Q: A tyrosine on one strand of the target, a bacterial toxin-antitoxin system protein, lies against several residues of a nanobody's CDR3 loop.

The target's sequence is MRTIFAEYNPQCNSIDVYTSAGYMLRIDCWEAEKDLKITPGSDCALNTLAIDEPLEYARLYLDGNLQMWVDAEDSLEL

The starting nanobody is QVQLVESGGGLVQAGGSLRLSCAVSGRTDSIKSMGWFRQAPGKEREFVAGIDWSGDITYVADSAKGRFTISRDNAKNSVYLQMDSLKPEDTALYYCAAARYSIIGVNLADYDFQYWGQGTQVTVSS

This is the structural model for those sequences.
């Protein structure tokens, strides 16, 4: 995948990834997150990731690492 | 795991029709879009048609527009490629592919699809 950039789309609750070939990949955040084991803290962190770091969110999702990322965030809680 | 199995290929005369089928099994809830690709001898694999799972939105490559139709059957977890007005240049190995995200647009690259079938041969004689 040759990505130009990614952005969070609040209308669709999605990560929209724009490729150099001129098409778009749309990752539905609700579908991506529905089976995650998450806490209020890591849920907040994940929402921030989607908005501020959409390409990293997309990479984690495509690699199957969202749950691992969430677990790491939860291990840092107070 | 997701498994894709193509069927329906064969030999047909120019002007004829074929219908390819792709049966999907395994964790089908992870699939958001599907497509058909083809590879002729000595050429790179190219996009033919795609369908987005959420809205039944379809995309067809310019070389096949007006002749090929992609559709799906949610009850059977199957995707079909109806090929009409076949030409000798349509001769290729046809692959079914699936992705875990929606793909919006045409000229899709094969590396954006995660799951692939084995391919089914279509040969169009003049």
């Amino acid at each position: 995948m040759r990505t130009i950039f990614a952005e969070y789309n609040p209308q669709c609750n999605s990560i929209d990834v724009y490729t150099s070939a001129g098409y778009m990949l749309r990752i539905d955040c609700w579908e991506a997150e529905k089976d995650l084991k998450i806490t209020p803290g890591s849920d907040c962190a994940l929402n921030t990731l989607a908005i501020d770091e959409p390409l990293e969110y997309a990479r984690l999702y495509l690699d199957g690492n969202l749950q691992m990322w969430v677990d790491a965030e939860d291990s840092l809680e107070l | 795991q997701v498994q894709l199995v193509e069927s329906g290929g064969g030999l047909v005369q120019a002007g004829g029709s074929l219908r390819l089928s792709c049966a999907v099994s395994g964790r089908t809830d992870s699939i958001k879009s599907m497509g058909w690709f083809r590879q002729a001898p000595g050429k790179e694999r190219e996009f033919v048609a795609g369908i987005d799972w959420s809205g039944d939105i379809t995309y067809v490559a310019d070389s096949a527009k007006g002749r090929f139709t992609i559709s799906r059957d949610n009850a059977k977890n199957s995707v079909y490629l109806q090929m009409d007005s076949l030409k000798p240049e349509d001769t290729a190995l046809y692959y079914c592919a699936a992705a875990r995200y929606s793909i919006i647009g045409v000229n899709l690259a094969d590396y954006d699809f995660q799951y692939w079938g084995q391919g089914t041969q279509v040969t169009v004689s003049s």

How do they fit together?

A: That tyrosine is Tyr23, numbering each chain sequentially with no antibody scheme. The binder's CDR3 runs along the target's strand from Tyr23 to Ile27 and reaches Tyr61 and Leu62 on a helix, while CDR1 meets the target's Glu31. Every structure and every effect on binding here is computed, not measured. Each trial is compared with the baseline, the best design so far.

Q: The binder's Asp112, in CDR3, hydrogen-bonds to the target's Tyr23 and rests against Tyr23 and Leu25. Does Asp112Val leave binding unchanged?

A: No, predicted binding goes down, and the complex has no reliable pose. Valine's side chain cannot hydrogen-bond, which probably costs the link to Tyr23.

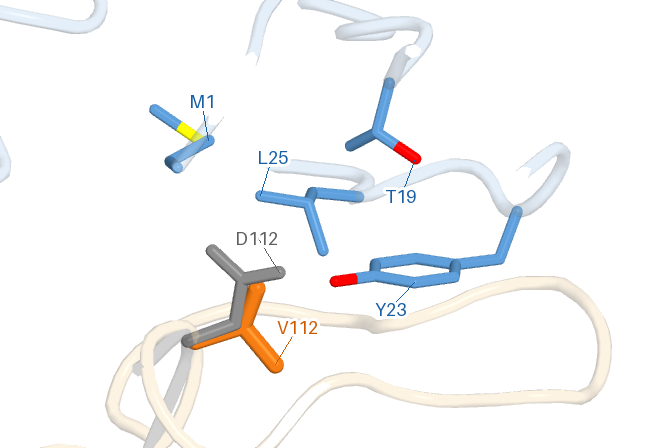
Asp112Val, laid onto the baseline pose near Tyr23 and Leu25, with the old side chain gray, the new one orange and target residues blue. Each close-up shows one of several predicted models, with close polar atoms joined by dashes; the description keeps to bonds found in a majority of the models.

Q: The binder's Ile104, in CDR3, pairs backbones with the target's Met24 and lies against Met24 and Arg26. Will the target be bound less tightly after Ile104Phe?

A: No, more tightly, according to the prediction. Phenylalanine keeps the same contacts, though the binder's Arg100 loses a backbone hydrogen bond to the target's Tyr61. A flat ring may cover the long methionine and arginine side chains better. Phe104 joins the baseline.

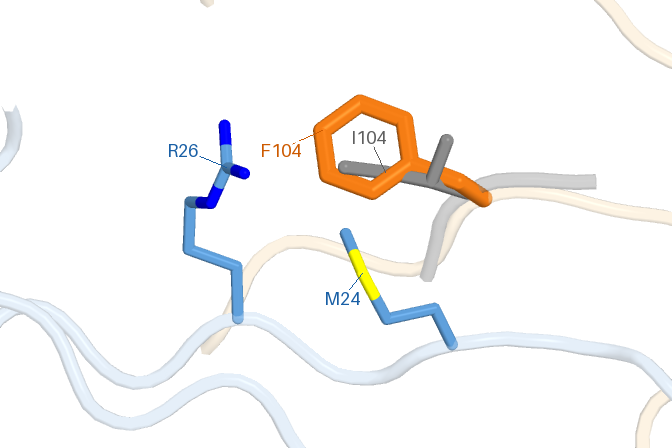
Ile104Phe beside the target's Met24 and Arg26.

Q: The binder's Tyr101, in CDR3, nestles among the target's Leu25, Ile27, Tyr61 and Leu62, while Phe104 covers Met24 and Arg26. Would Tyr101Gly/Phe104Asp leave binding unaffected?

A: No, predicted binding drops sharply, with no dependable pose. Two rings are stripped from largely nonpolar surfaces, a plausible cause, but their shares cannot be separated.

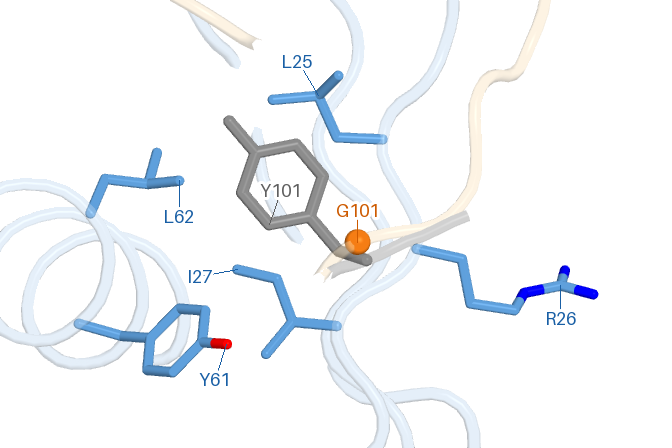
Tyr101Gly, laid onto the baseline pose near the target's Leu25, Ile27, Tyr61 and Leu62.

Q: What impact does Asp112Phe have, replacing the aspartate that touches Tyr23 and Leu25?

A: Computed binding strength falls steeply, and the binder's placement is uncertain. Nonpolar bulk apparently cannot stand in for the hydrogen bond to Tyr23.

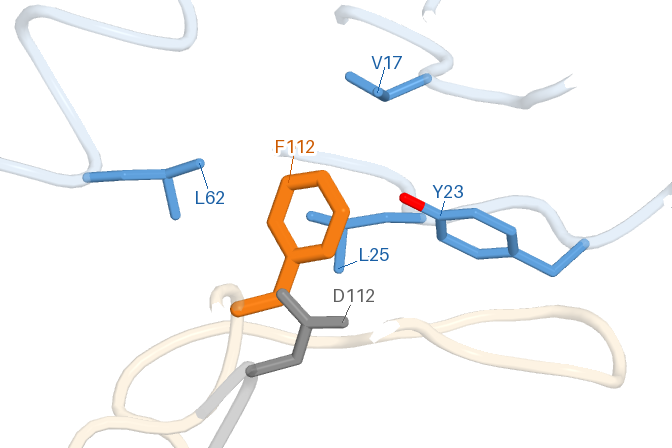
Asp112Phe with the target's Tyr23, Leu25 and Leu62.

Q: Tyr101Lys changes the ring lying among Leu25, Ile27, Tyr61 and Leu62. Is it worth synthesizing for tighter binding?

A: No, it is predicted to bind far worse, and no convincing pose emerges. A flexible, charged side chain is probably a poor match for this hydrophobic patch.

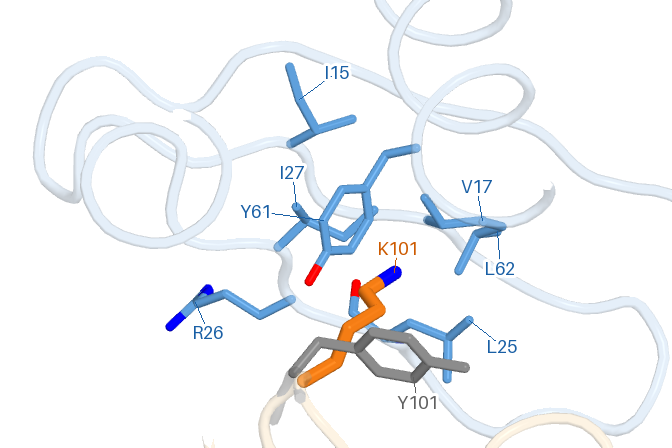
Tyr101Lys, laid onto the baseline pose near the target's Leu25, Ile27, Tyr61 and Leu62.

Q: The binder's Ser102, in CDR3, forms a backbone-to-backbone hydrogen bond with the target's Arg26. Is Ser102Arg a gain or a loss?

A: A predicted loss. The backbone bond survives, but the new positive charge sits close to Arg26, and the two likely repel.

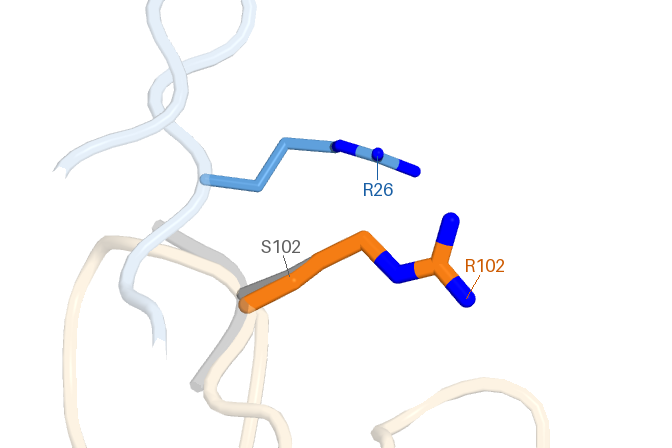
Ser102Arg beside the target's Arg26.

Q: Does Asp112Ser, at the position hydrogen-bonded to Tyr23, leave binding unchanged?

A: No, modelled binding goes down a long way, without a trustworthy pose. Serine can hydrogen-bond, but it is shorter and neutral, so polarity alone seems insufficient.

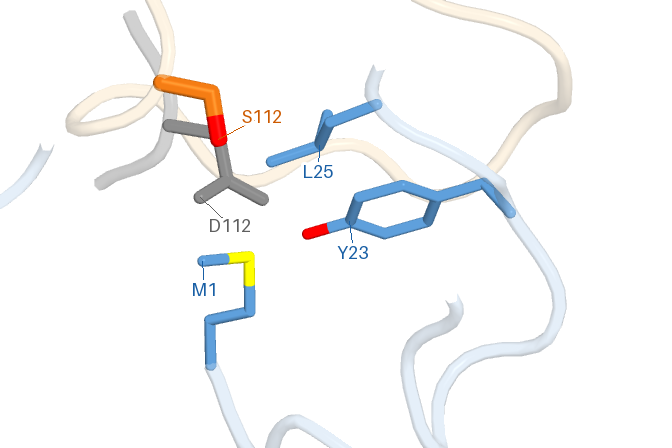
Asp112Ser with the target's Met1, Tyr23 and Leu25.

Q: Asp112Gly removes the side chain that meets Tyr23 and Leu25. Will the target be bound less tightly?

A: Yes, much less tightly in the prediction, which settles on no clear pose. Glycine offers nothing to replace those contacts and may also loosen the loop.

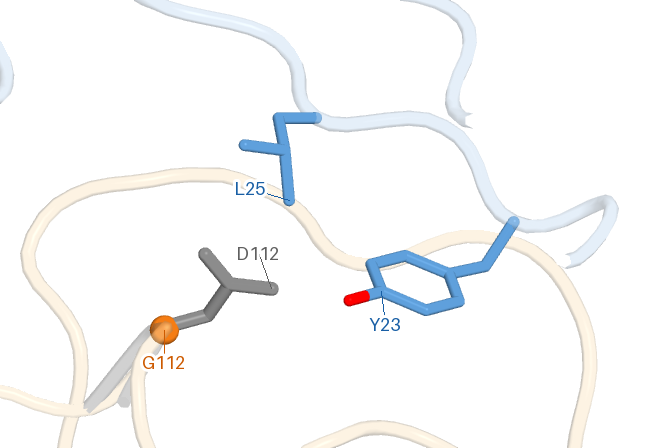
Asp112Gly, laid onto the baseline pose near the target's Tyr23 and Leu25.

Q: Phe104 lies on Met24 and Arg26, and the binder's Ala109, also in CDR3, only grazes Tyr23. Would Phe104Gln/Ala109Val leave binding unaffected?

A: No, expected binding drops heavily, and the pose is unreliable. Glutamine may cover Met24 poorly, or valine may crowd the loop near Tyr23. Neither mutation is tested alone.

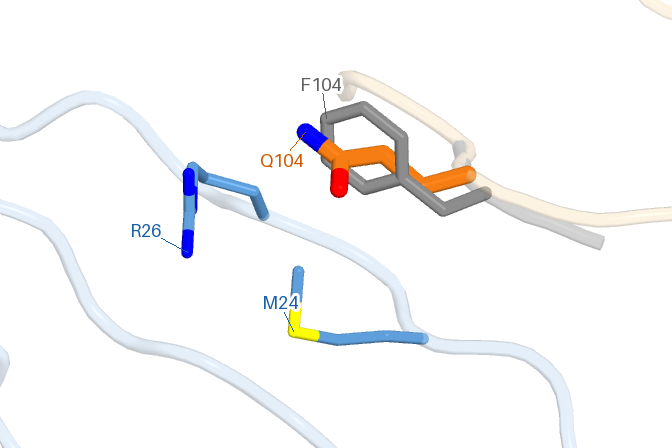
Phe104Gln with the target's Met24 and Arg26.

Q: Tyr101Phe removes the hydroxyl from the ring touching Leu25, Ile27, Tyr61 and Leu62. What is the impact?

A: Predicted binding strength decreases. The ring still meets Leu25 and Leu62 but loses Ile27 and Tyr61. The binder's Asp112 also slips off Leu25, although Arg100 regains its backbone bond to Tyr61. The hydroxyl may help seat the ring across the whole patch.

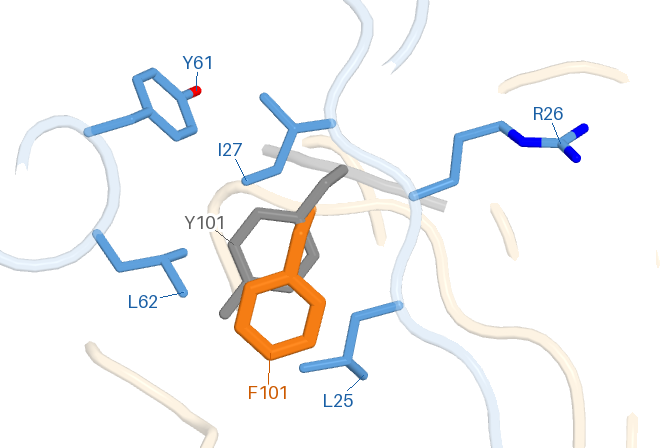
Tyr101Phe among the target's Leu25, Ile27, Tyr61 and Leu62.

Q: Ser102 and Phe104 pair backbones with Arg26 and Met24 respectively, and Phe104 leans on both. Is Ser102Phe/Phe104Trp worth making?

A: No, computed binding is far worse, with no credible pose. Two enlarged side chains on the same face of the strand may crowd each other and spoil the pairing, though either alone could be responsible.

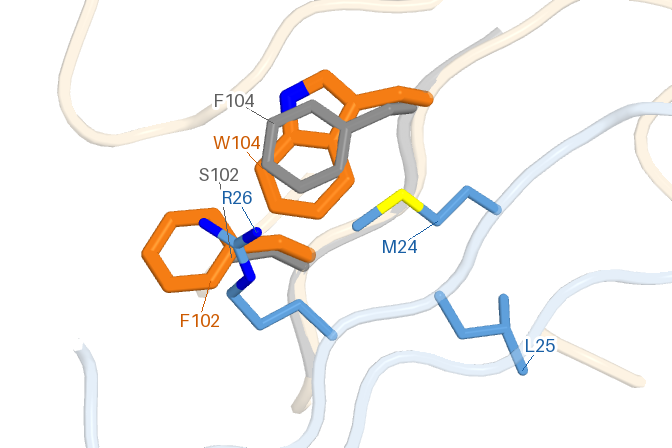
Ser102Phe/Phe104Trp along the target's Met24, Leu25 and Arg26.

Q: The binder's Asn107, in CDR3, just brushes Tyr23. Is Asn107Asp a gain or a loss?

A: A loss, by the prediction. Aspartate makes equally little contact, so the contacts do not explain it.

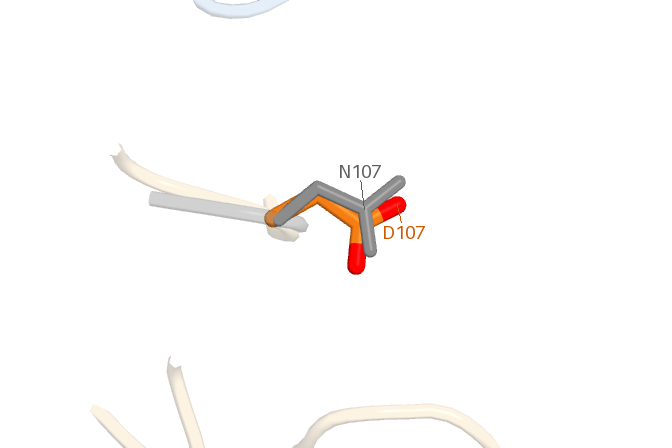
Asn107Asp, with no target residue close enough to be drawn.

Q: The binder's Leu108, in CDR3, rests on Tyr23. Does Leu108Val leave binding unchanged?

A: No, predicted binding goes up greatly, and Val108 enters the baseline. Valine rests on the same tyrosine, so no new contact accounts for the gain. Its shorter, branched side chain may fit the ring more snugly or steady the loop.

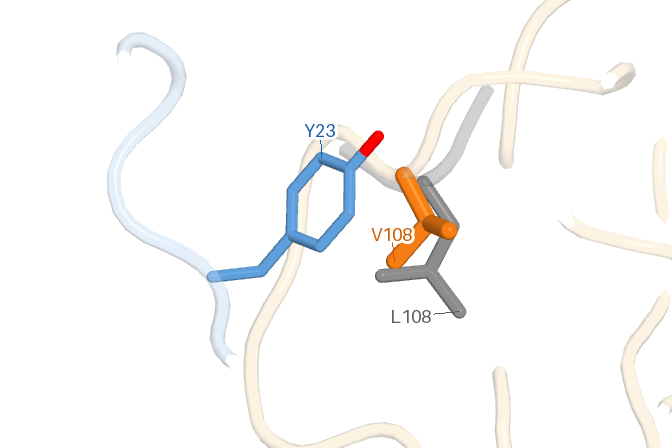
Leu108Val against the target's Tyr23.

Q: Will the target be bound less tightly after Asp112Gln, at the position touching Tyr23 and Leu25?

A: Yes, far less tightly as modelled, and the pose is undetermined. Glutamine is polar but longer and uncharged. Together with valine, phenylalanine, serine and glycine, this suggests that aspartate's charge, its reach or both matter.

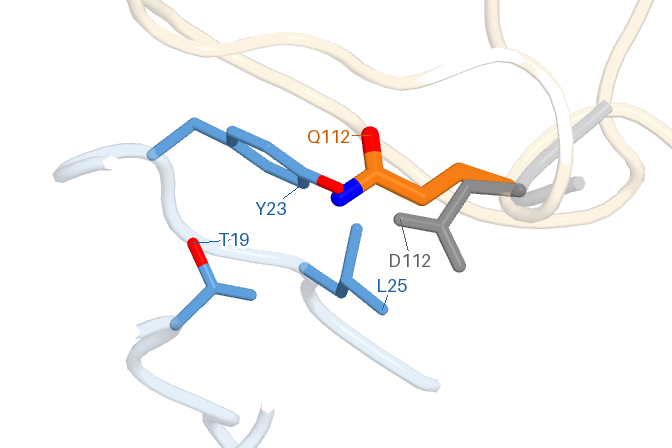
Asp112Gln, laid onto the baseline pose near the target's Tyr23 and Leu25.

Q: The binder's Lys32, in CDR1, lies against the target's Glu31, while its Gln114, in CDR3, has no lasting target contact. Would Lys32Tyr/Gln114His leave binding unaffected?

A: No, predicted binding rises, and both mutations carry forward. Tyr32 hydrogen-bonds to the target's Asp28 and lies against Asp28 and Glu31. The binder's Ser30 also gains hydrogen bonds to the target's Glu31 and Lys34, while His114 makes no lasting contact. The added CDR1 contacts are a plausible reason, but neither mutation is isolated.

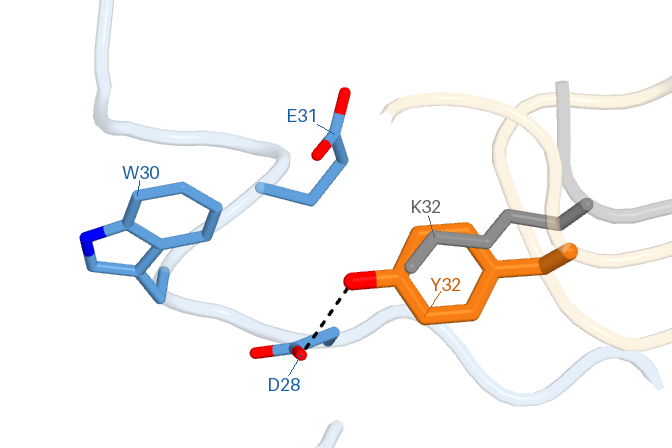
Lys32Tyr with the target's Asp28, Trp30 and Glu31.

Q: Ser102 pairs backbones with Arg26, and the binder's Val106, in CDR3, skims Tyr23. What impact does Ser102Glu/Val106Thr have?

A: Computed binding strength is about the same, so the baseline stays. Glu102 keeps the backbone bond and now lies against Arg26, while Thr106 still only skims Tyr23. The opposite charge forms no salt bridge, and the pair brings no clear benefit.

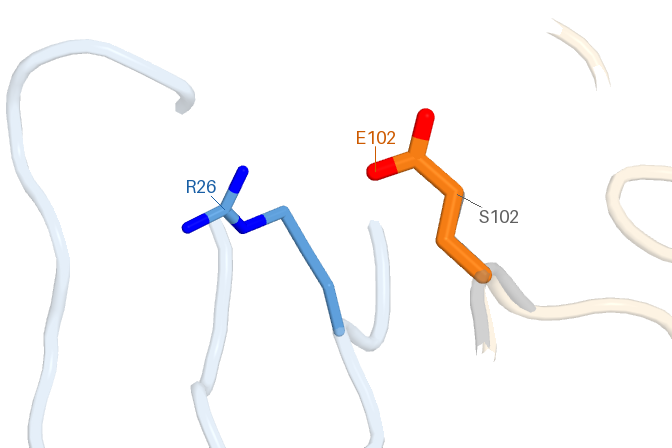
Ser102Glu beside the target's Arg26.

Q: The binder's Asp56, in CDR2, has no stable target contact, and in this baseline the backbone of Ala109 hydrogen-bonds to Tyr23. Is Asp56Gly/Ala109Glu worth synthesizing?

A: Probably not, since predicted binding looks unchanged, and neither mutation is kept. Gly56 likewise makes no stable contact. Glu109 retains the backbone bond and adds contact with Tyr23, which suggests that the bond tolerates this change of side chain.

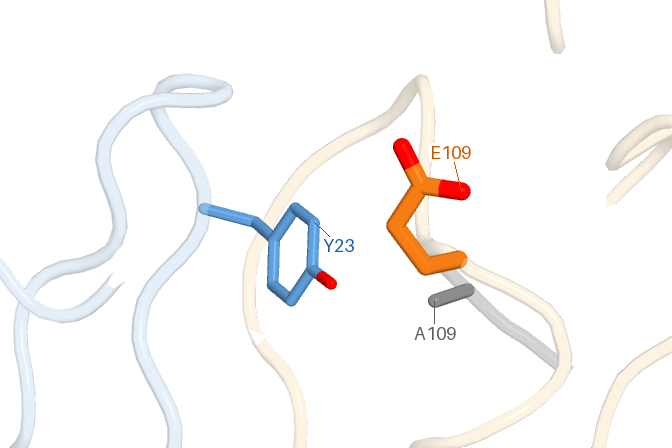
Ala109Glu beside the target's Tyr23.

Q: Which design is best overall?

A: The one carrying Lys32Tyr/Ile104Phe/Leu108Val/Gln114His, which has a confidently modelled interface and far stronger predicted binding than the start.

Its sequence is QVQLVESGGGLVQAGGSLRLSCAVSGRTDSIYSMGWFRQAPGKEREFVAGIDWSGDITYVADSAKGRFTISRDNAKNSVYLQMDSLKPEDTALYYCAAARYSIFGVNVADYDFHYWGQGTQVTVSS

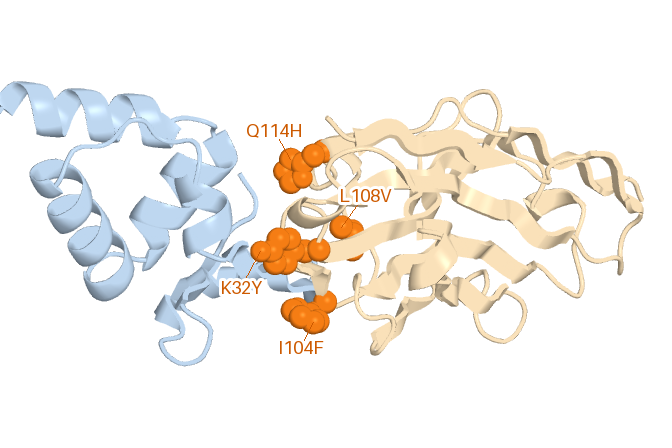
The whole final complex, with the target pale blue, the binder pale orange and the side chains that differ from the start as orange spheres.

Q: What does this target want from a binder?

A: The predictions favor a CDR3 that pairs its backbone with the target's Met24 and Arg26 through binder positions 104 and 102. Phenylalanine does better than isoleucine at 104, and serine suffices at 102. Position 101 favors tyrosine, hydroxyl included, across the target's Leu25, Ile27, Tyr61 and Leu62.

Around the target's Tyr23, they favor a compact valine at binder position 108 and aspartate at 112, which hydrogen-bonds to the tyrosine and, in the final model, forms a salt bridge with the target's Arg2. In CDR1, Tyr32 and Ser30 engage the target's Asp28, Glu31 and Lys34, though Tyr32 is only assessed together with His114.

The predictions argue against replacing the binder's Asp112 or Tyr101, putting a positive charge at 102 beside the target's Arg26, or using aspartate at 107. Aspartate, glutamine and tryptophan at 104 also look unfavorable, but each appears only alongside another mutation.